User: The target is the single-stranded DNA-binding protein from Helicobacter: MNIVTLCGYLGNHWENNVKAETKEEEWFARNTLAISKAWINKKGQRVEQTSWIPVVVFGKNAKTAVNYTTKGSGFLLSGELITEIYQVTDETTGEVKNKQSWQVVIKQFDLKASNNKKPMDTDEVQEEDKEKEIDIAYYDKNGNEIPQQTQPA
The starting minibinder is: SDEEELRRAMRAMNAAMRRVDERARRAAKKNGKKDAHVEFTPEEREIFRRASRTMQRVMKRRQ

In silico complex, binder last:
């Protein structure tokens, strides 16, 4: 069984090929989903962690997502987790390393949740604050993989 | 099998997307912007088309 259910906020604009000159059979859209958690650690300090989950959607669902949601939209989805192993070569040493990437392929999402846009517009500090707090995430808000050292919590 | 076809399609799509992301990052840095949009190449568009068709077909069967 491979089922993932996530609720969060879209991290970026959809990167997509949904255009007048393309057809449903070709359509895809990808984004990230921000899922944040905050707690008080053993030292009494407030800690916040945001996970940037790479997501992709295909077909008519891609058109719907692109047309009805945008960066910062609330987003409830279900889908499948897909993983891949690929190789990179360190240009300095010639060493070949295996890397793992992953994403959630969206099967369904809830448009009602997408109408709950978080009020994080440009009093703007809120968007900046989130980025400033995150240097240990596996992906950034744009979906770029960040190879960073995991810090103890 | 459908599983192998799906994984091959996603692997090809992801490899193409890594190239797109690299071009976009370089364009953004060159222009001093946070983000840059780049157009897909014809080859990338064909890869994305095939991946989307495969995914839609496989996901329908799993319903």

Expert: All structures and binding effects here are model predictions, so experiments might show something different.

User: What happens with the binder mutations Met17→Phe and Ser52→Leu together?

Expert: The pair is computed to be strongly unfavorable, so the starting design remains the incumbent. Met17, in the first helix, lies against the target's Phe28 and Arg30. Ser52, in the second, hydrogen-bonds to the target backbone at Glu25 and Trp27. The variant cannot be placed reliably, and this step cannot separate the two mutations.

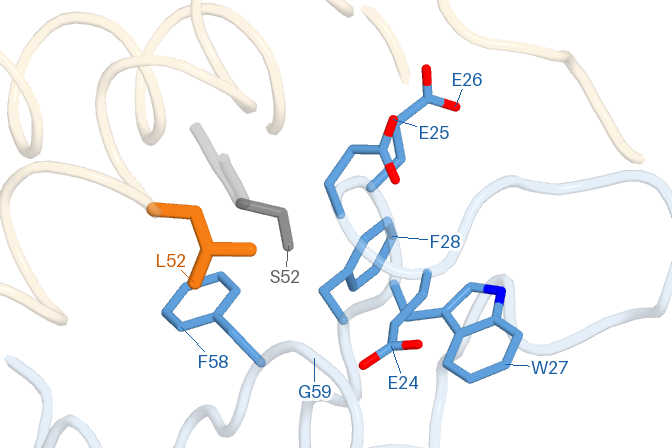
Ser52→Leu, with the old side chain gray, the new one orange, and target residues including Glu25, Trp27 and Phe58 blue. The close-ups each come from a single predicted structure, whose polar contacts are dashed; only those that persist from model to model count as bonds in the text.

User: And Ser52→Ala alone?

Expert: It is predicted to diminish binding and is dropped. The binding mode becomes uncertain. Alanine is small enough to fit but has no hydroxyl, which suggests that serine's hydrogen bonds to the target backbone matter.

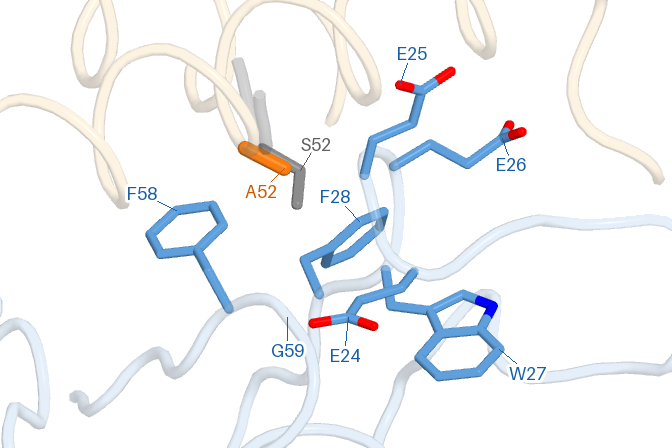
Ser52→Ala with the target's Glu25, Trp27 and Phe58.

User: What about Phe40→Tyr, in the binder's loop?

Expert: The predicted effect is strongly positive, making this the new incumbent. Phe40 rests against the target's Glu15 and Phe28. Tyrosine keeps the Phe28 contact and hydrogen-bonds to Glu15, probably benefiting from offering that carboxylate a polar partner. A salt bridge from the binder's Glu39 to the target's Lys19 is lost along the way.

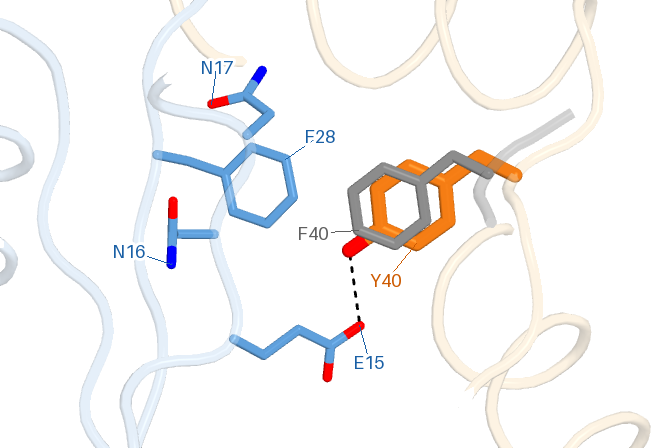
Phe40→Tyr with the target's Glu15 and Phe28.

User: How does Gln56→Glu fare on that background?

Expert: It is predicted to destabilize the complex severely and is rejected. Gln56, in the second helix, hydrogen-bonds to the backbone of the target's Glu24 and Glu25 and touches Phe58 and Gly59. No dependable binding mode emerges with glutamate, plausibly because it cannot donate hydrogen bonds and brings negative charge to an acidic stretch.

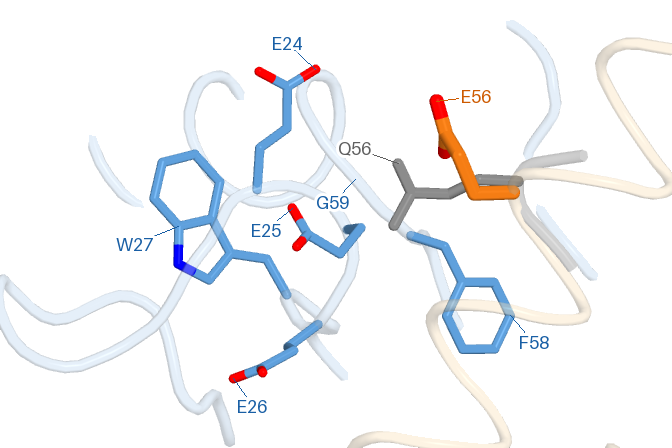
Gln56→Glu with the target's Glu24, Glu25, Phe58 and Gly59.

User: What does Lys33→Arg do?

Expert: It is predicted to be neutral, so Lys33 stays. Neither side chain at this loop position has a lasting contact with the target. The binder's Arg53 gains a salt bridge to the target's Glu25, without evident benefit.

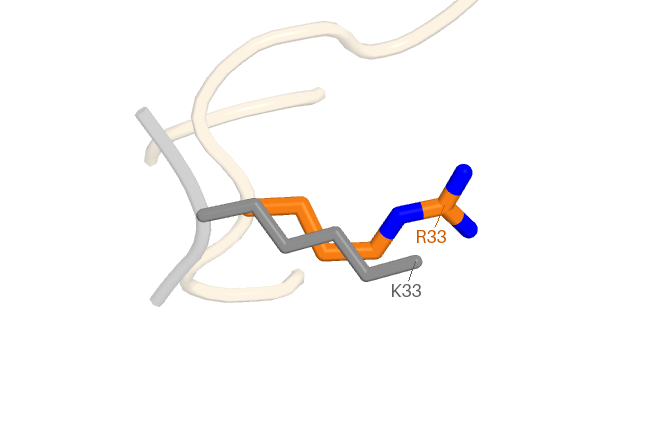
Lys33→Arg, with no target residue near enough to be drawn.

User: And Arg18→Ile, in the first helix?

Expert: This is predicted to be highly deleterious, and the incumbent stands. Arg18 forms a salt bridge with the target's Glu84 and lies against Tyr86. Isoleucine, short and uncharged, maintains neither interaction, which likely explains the loss.

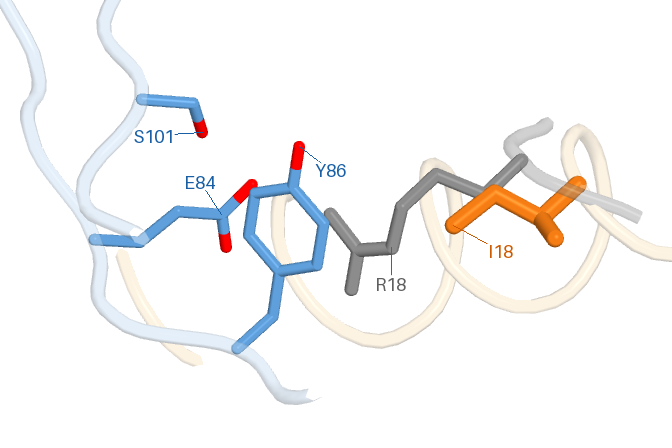
Arg18→Ile with the target's Glu84, Tyr86 and Ser101.

User: What about Met59→Ile, in the second helix?

Expert: The predicted effect is negligible, and methionine is retained. Met59 sits against the target's Val105 and Lys107, whereas isoleucine only grazes them. Close packing here seems to contribute little.

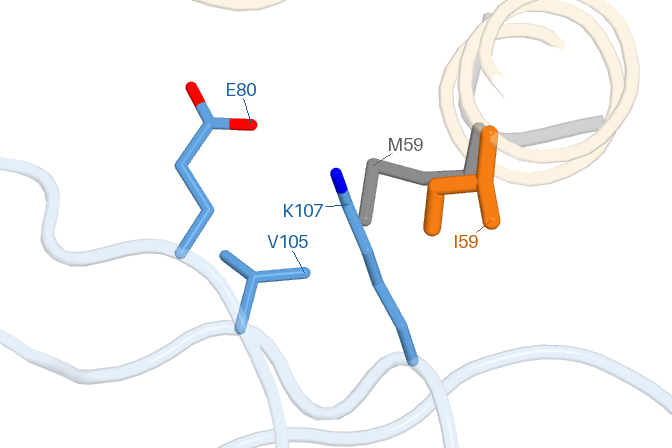
Met59→Ile with the target's Glu80, Val105 and Lys107.

User: How does Asp21→Glu turn out?

Expert: It is computed to be neutral and is not adopted. Asp21, in the first helix, forms a salt bridge with the target's Arg30 but sits near the like-charged Glu15. Glutamate avoids that repulsion yet hardly reaches Arg30. The binder's Asn14 also gains a hydrogen bond to Arg30, and its Met17 a contact with Glu15, so gains and losses may cancel.

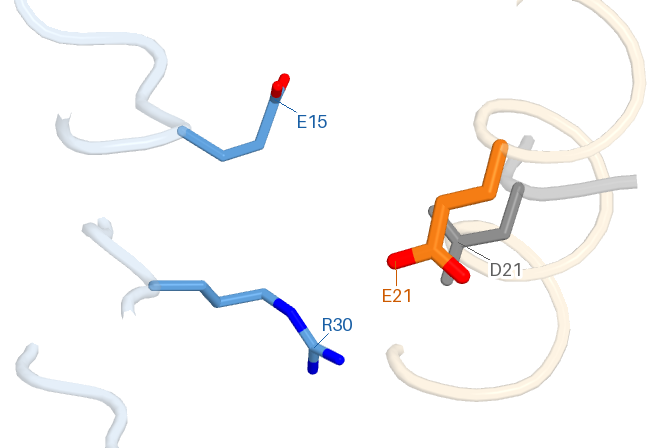
Asp21→Glu with the target's Glu15 and Arg30.

User: What if Asp35→Glu is combined with Arg49→Phe?

Expert: Together they are predicted to diminish binding sharply, and both are discarded. In the incumbent, the loop residue Asp35 has no stable target contact, while Arg49, in the second helix, forms a salt bridge with the target's Glu26. The variant's placement is uncertain. Losing that bridge is a plausible cause, but neither mutation is isolated.

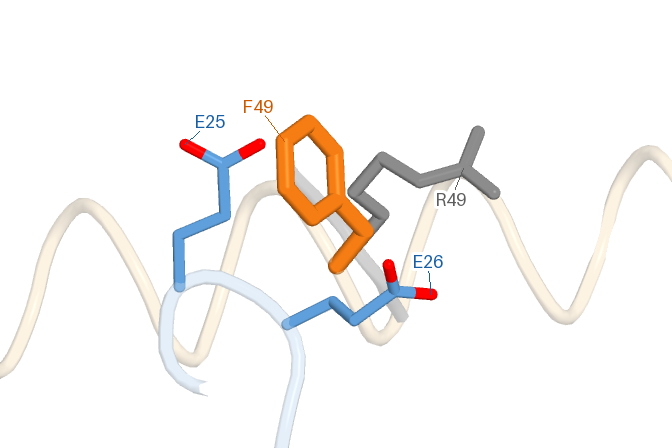
Arg49→Phe, laid onto the earlier design's pose, with the target's Glu25 and Glu26.

User: And Arg7→Pro with Ser52→Leu?

Expert: The predicted effect is strongly negative, leaving the incumbent in place. Arg7 hydrogen-bonds to the target backbone at Thr83, and Ser52 to that at Trp27. The variant finds no convincing position. Proline could distort the first helix and leucine could crowd the site of Ser52, so either may be responsible.

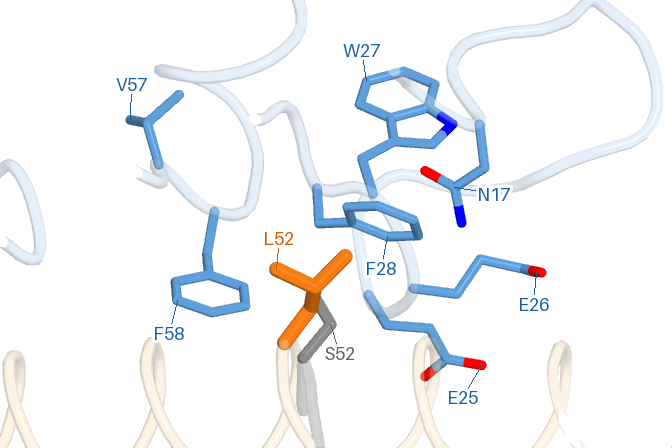
Ser52→Leu, laid onto the earlier design's pose, with the target's Glu26, Trp27 and Phe58.

User: What about Arg18→Leu with Ser52→Val?

Expert: This pair is computed to be very unfavorable and is set aside. The binding mode is unresolved, but these nonpolar side chains can supply neither the salt bridge to the target's Glu84 nor the hydroxyl bond to its Trp27 backbone. Both losses may contribute.

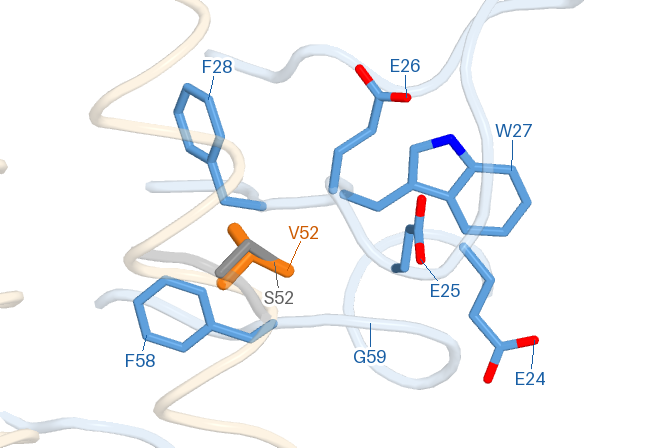
Ser52→Val, laid onto the earlier design's pose, with the target's Glu26, Trp27 and Phe58.

User: How does Arg18→Lys compare with the incumbent?

Expert: It is predicted to destabilize the complex greatly, so arginine stays. Lysine hydrogen-bonds to the target's Tyr86 but loses the bridge to Glu84. New contacts from the binder's Met17 and Arg49 to the target's Glu15 and Glu25, respectively, do not compensate. Positive charge alone appears insufficient, and arginine's reach and broad guanidinium group probably matter.

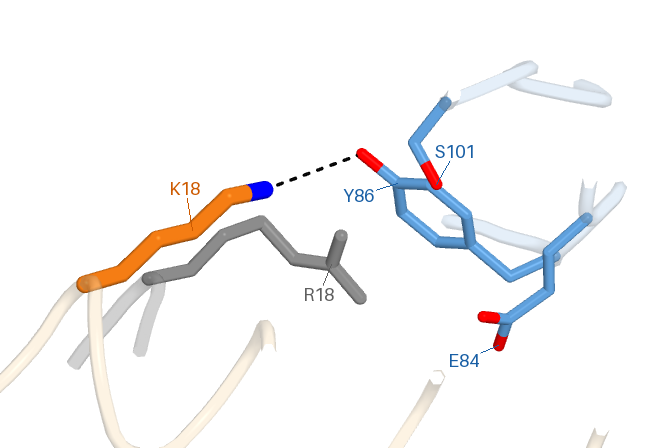
Arg18→Lys with the target's Glu84, Tyr86 and Ser101.

User: And Phe48→Val with Ser52→Asn?

Expert: These are predicted to be severely deleterious, and neither is kept. Phe48, in the second helix, meets the target's Phe28, while Ser52 nestles against Glu26 and Phe58. The variant has no trustworthy placement. Valine offers less surface and asparagine, though polar, may be too bulky, but their effects cannot be separated.

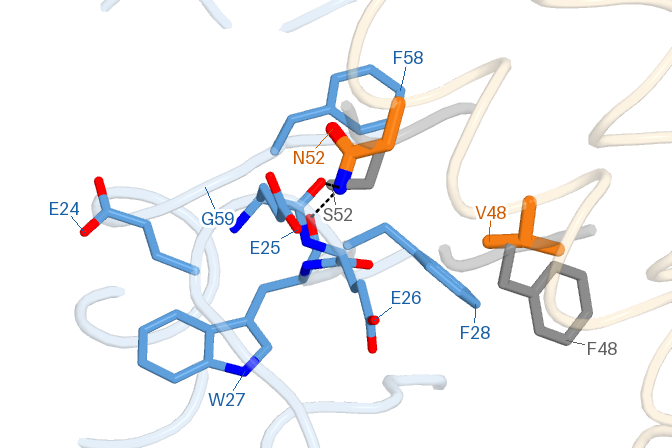
Phe48→Val and Ser52→Asn with the target's Glu26, Trp27, Phe28 and Phe58.

User: What happens with Asp35→Lys and His37→Lys?

Expert: The pair is predicted to boost binding, and this variant becomes the incumbent. Neither original loop residue engages the target consistently. Lys35 just brushes the target's Asn12 and Asn142, and Lys37 has no steady partner, so contacts do not explain the gain. Added positive charge may suit this acidic target, but neither mutation can be credited alone.

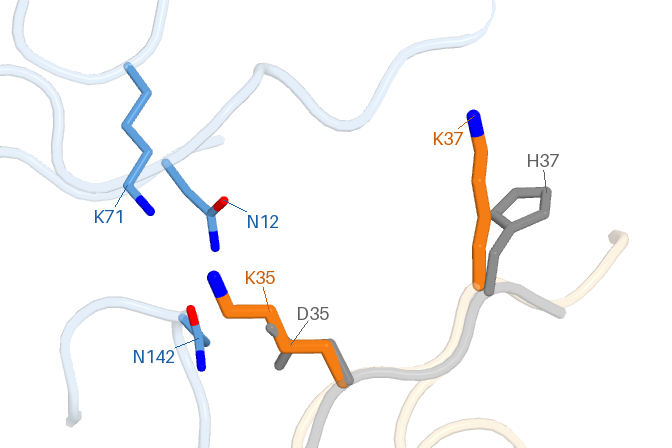
Asp35→Lys and His37→Lys with the target's Asn12, Lys71 and Asn142.

User: What does Leu6→Glu do to that design?

Expert: The predicted effect is neutral, so leucine remains. Both side chains touch the target's Ile82 from the first helix. Glutamate sits near the target's like-charged Glu80, but a similar repulsion between the binder's Glu3 and Glu80 disappears, perhaps offsetting it.

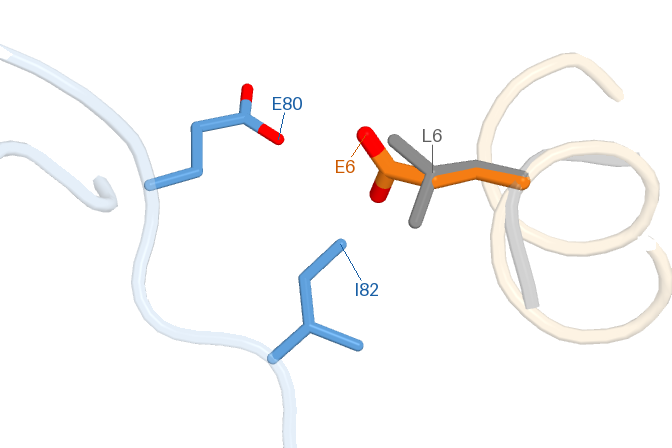
Leu6→Glu with the target's Glu80 and Ile82.

User: How about Arg62→Tyr?

Expert: It is computed to be unfavorable and is not carried forward. Arg62, at the end of the second helix, forms a salt bridge with the target's Glu80. Tyrosine only skims the target's Lys107, apparently a poor exchange for that charge pairing.

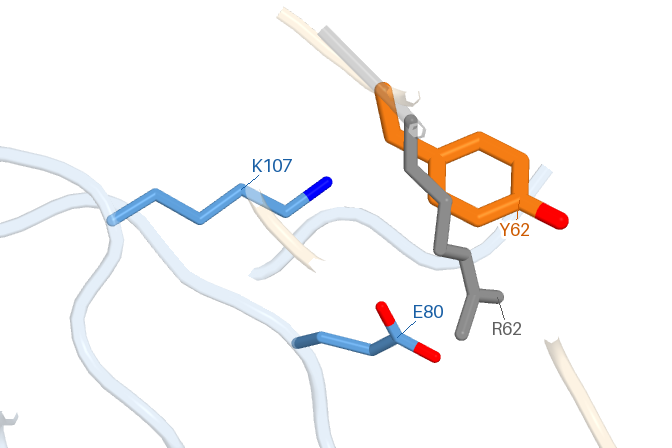
Arg62→Tyr with the target's Glu80 and Lys107.

User: And Met17→Phe by itself?

Expert: It is predicted to be beneficial and joins the incumbent. Like methionine, phenylalanine contacts the target's Phe28 and Arg30, and its flat ring may fit them better. The binder's Tyr40 also settles against the target's Glu15, while Ser52 gains a hydrogen bond to the target backbone at Glu26 and Arg53 a salt bridge to that residue. This points to Ser52→Leu as the liability in the first step, although the background differs.

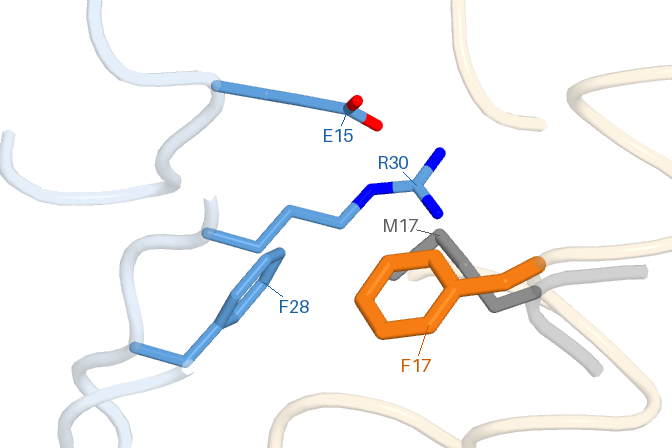
Met17→Phe with the target's Glu15, Phe28 and Arg30.

User: Which design is best overall?

Expert: The one carrying Met17→Phe, Asp35→Lys, His37→Lys and Phe40→Tyr, which has a confidently modelled interface and is predicted to bind far better than the start: SDEEELRRAMRAMNAAFRRVDERARRAAKKNGKKKAKVEYTPEEREIFRRASRTMQRVMKRRQ

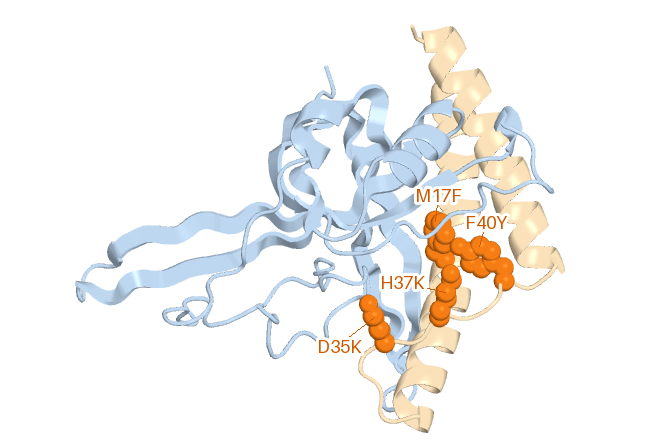
The final complex, with the target pale blue, the binder pale orange and side chains that differ from the start as orange spheres.

User: What does this target want from a binder?

Expert: The predictions favor nonpolar cover for the target's Phe28, Phe58 and Val105, supplied by the binder's Met10, Met13, Phe17, Phe48 and Met55, though of these only position 17 is tested alone. Tyrosine at binder position 40 serves both the target's Phe28 and, through its hydroxyl, Glu15.

They also favor precise polar partners. The target backbone from Glu24 to Trp27 suits a small hydroxyl at binder position 52 and a neutral amide at 56. Arginines at 18 and 62 pair with the target's Glu84 and Glu80, and Arg49 may help near Glu26. Lysines at 35 and 37 are favored as a pair, while positions 6, 21, 33 and 59 tolerate the mutations tried.

The changes to avoid, on these predictions, are replacing Ser52, putting negative charge at 56, and giving up the salt bridges at 18 or 62, even for a lysine at 18.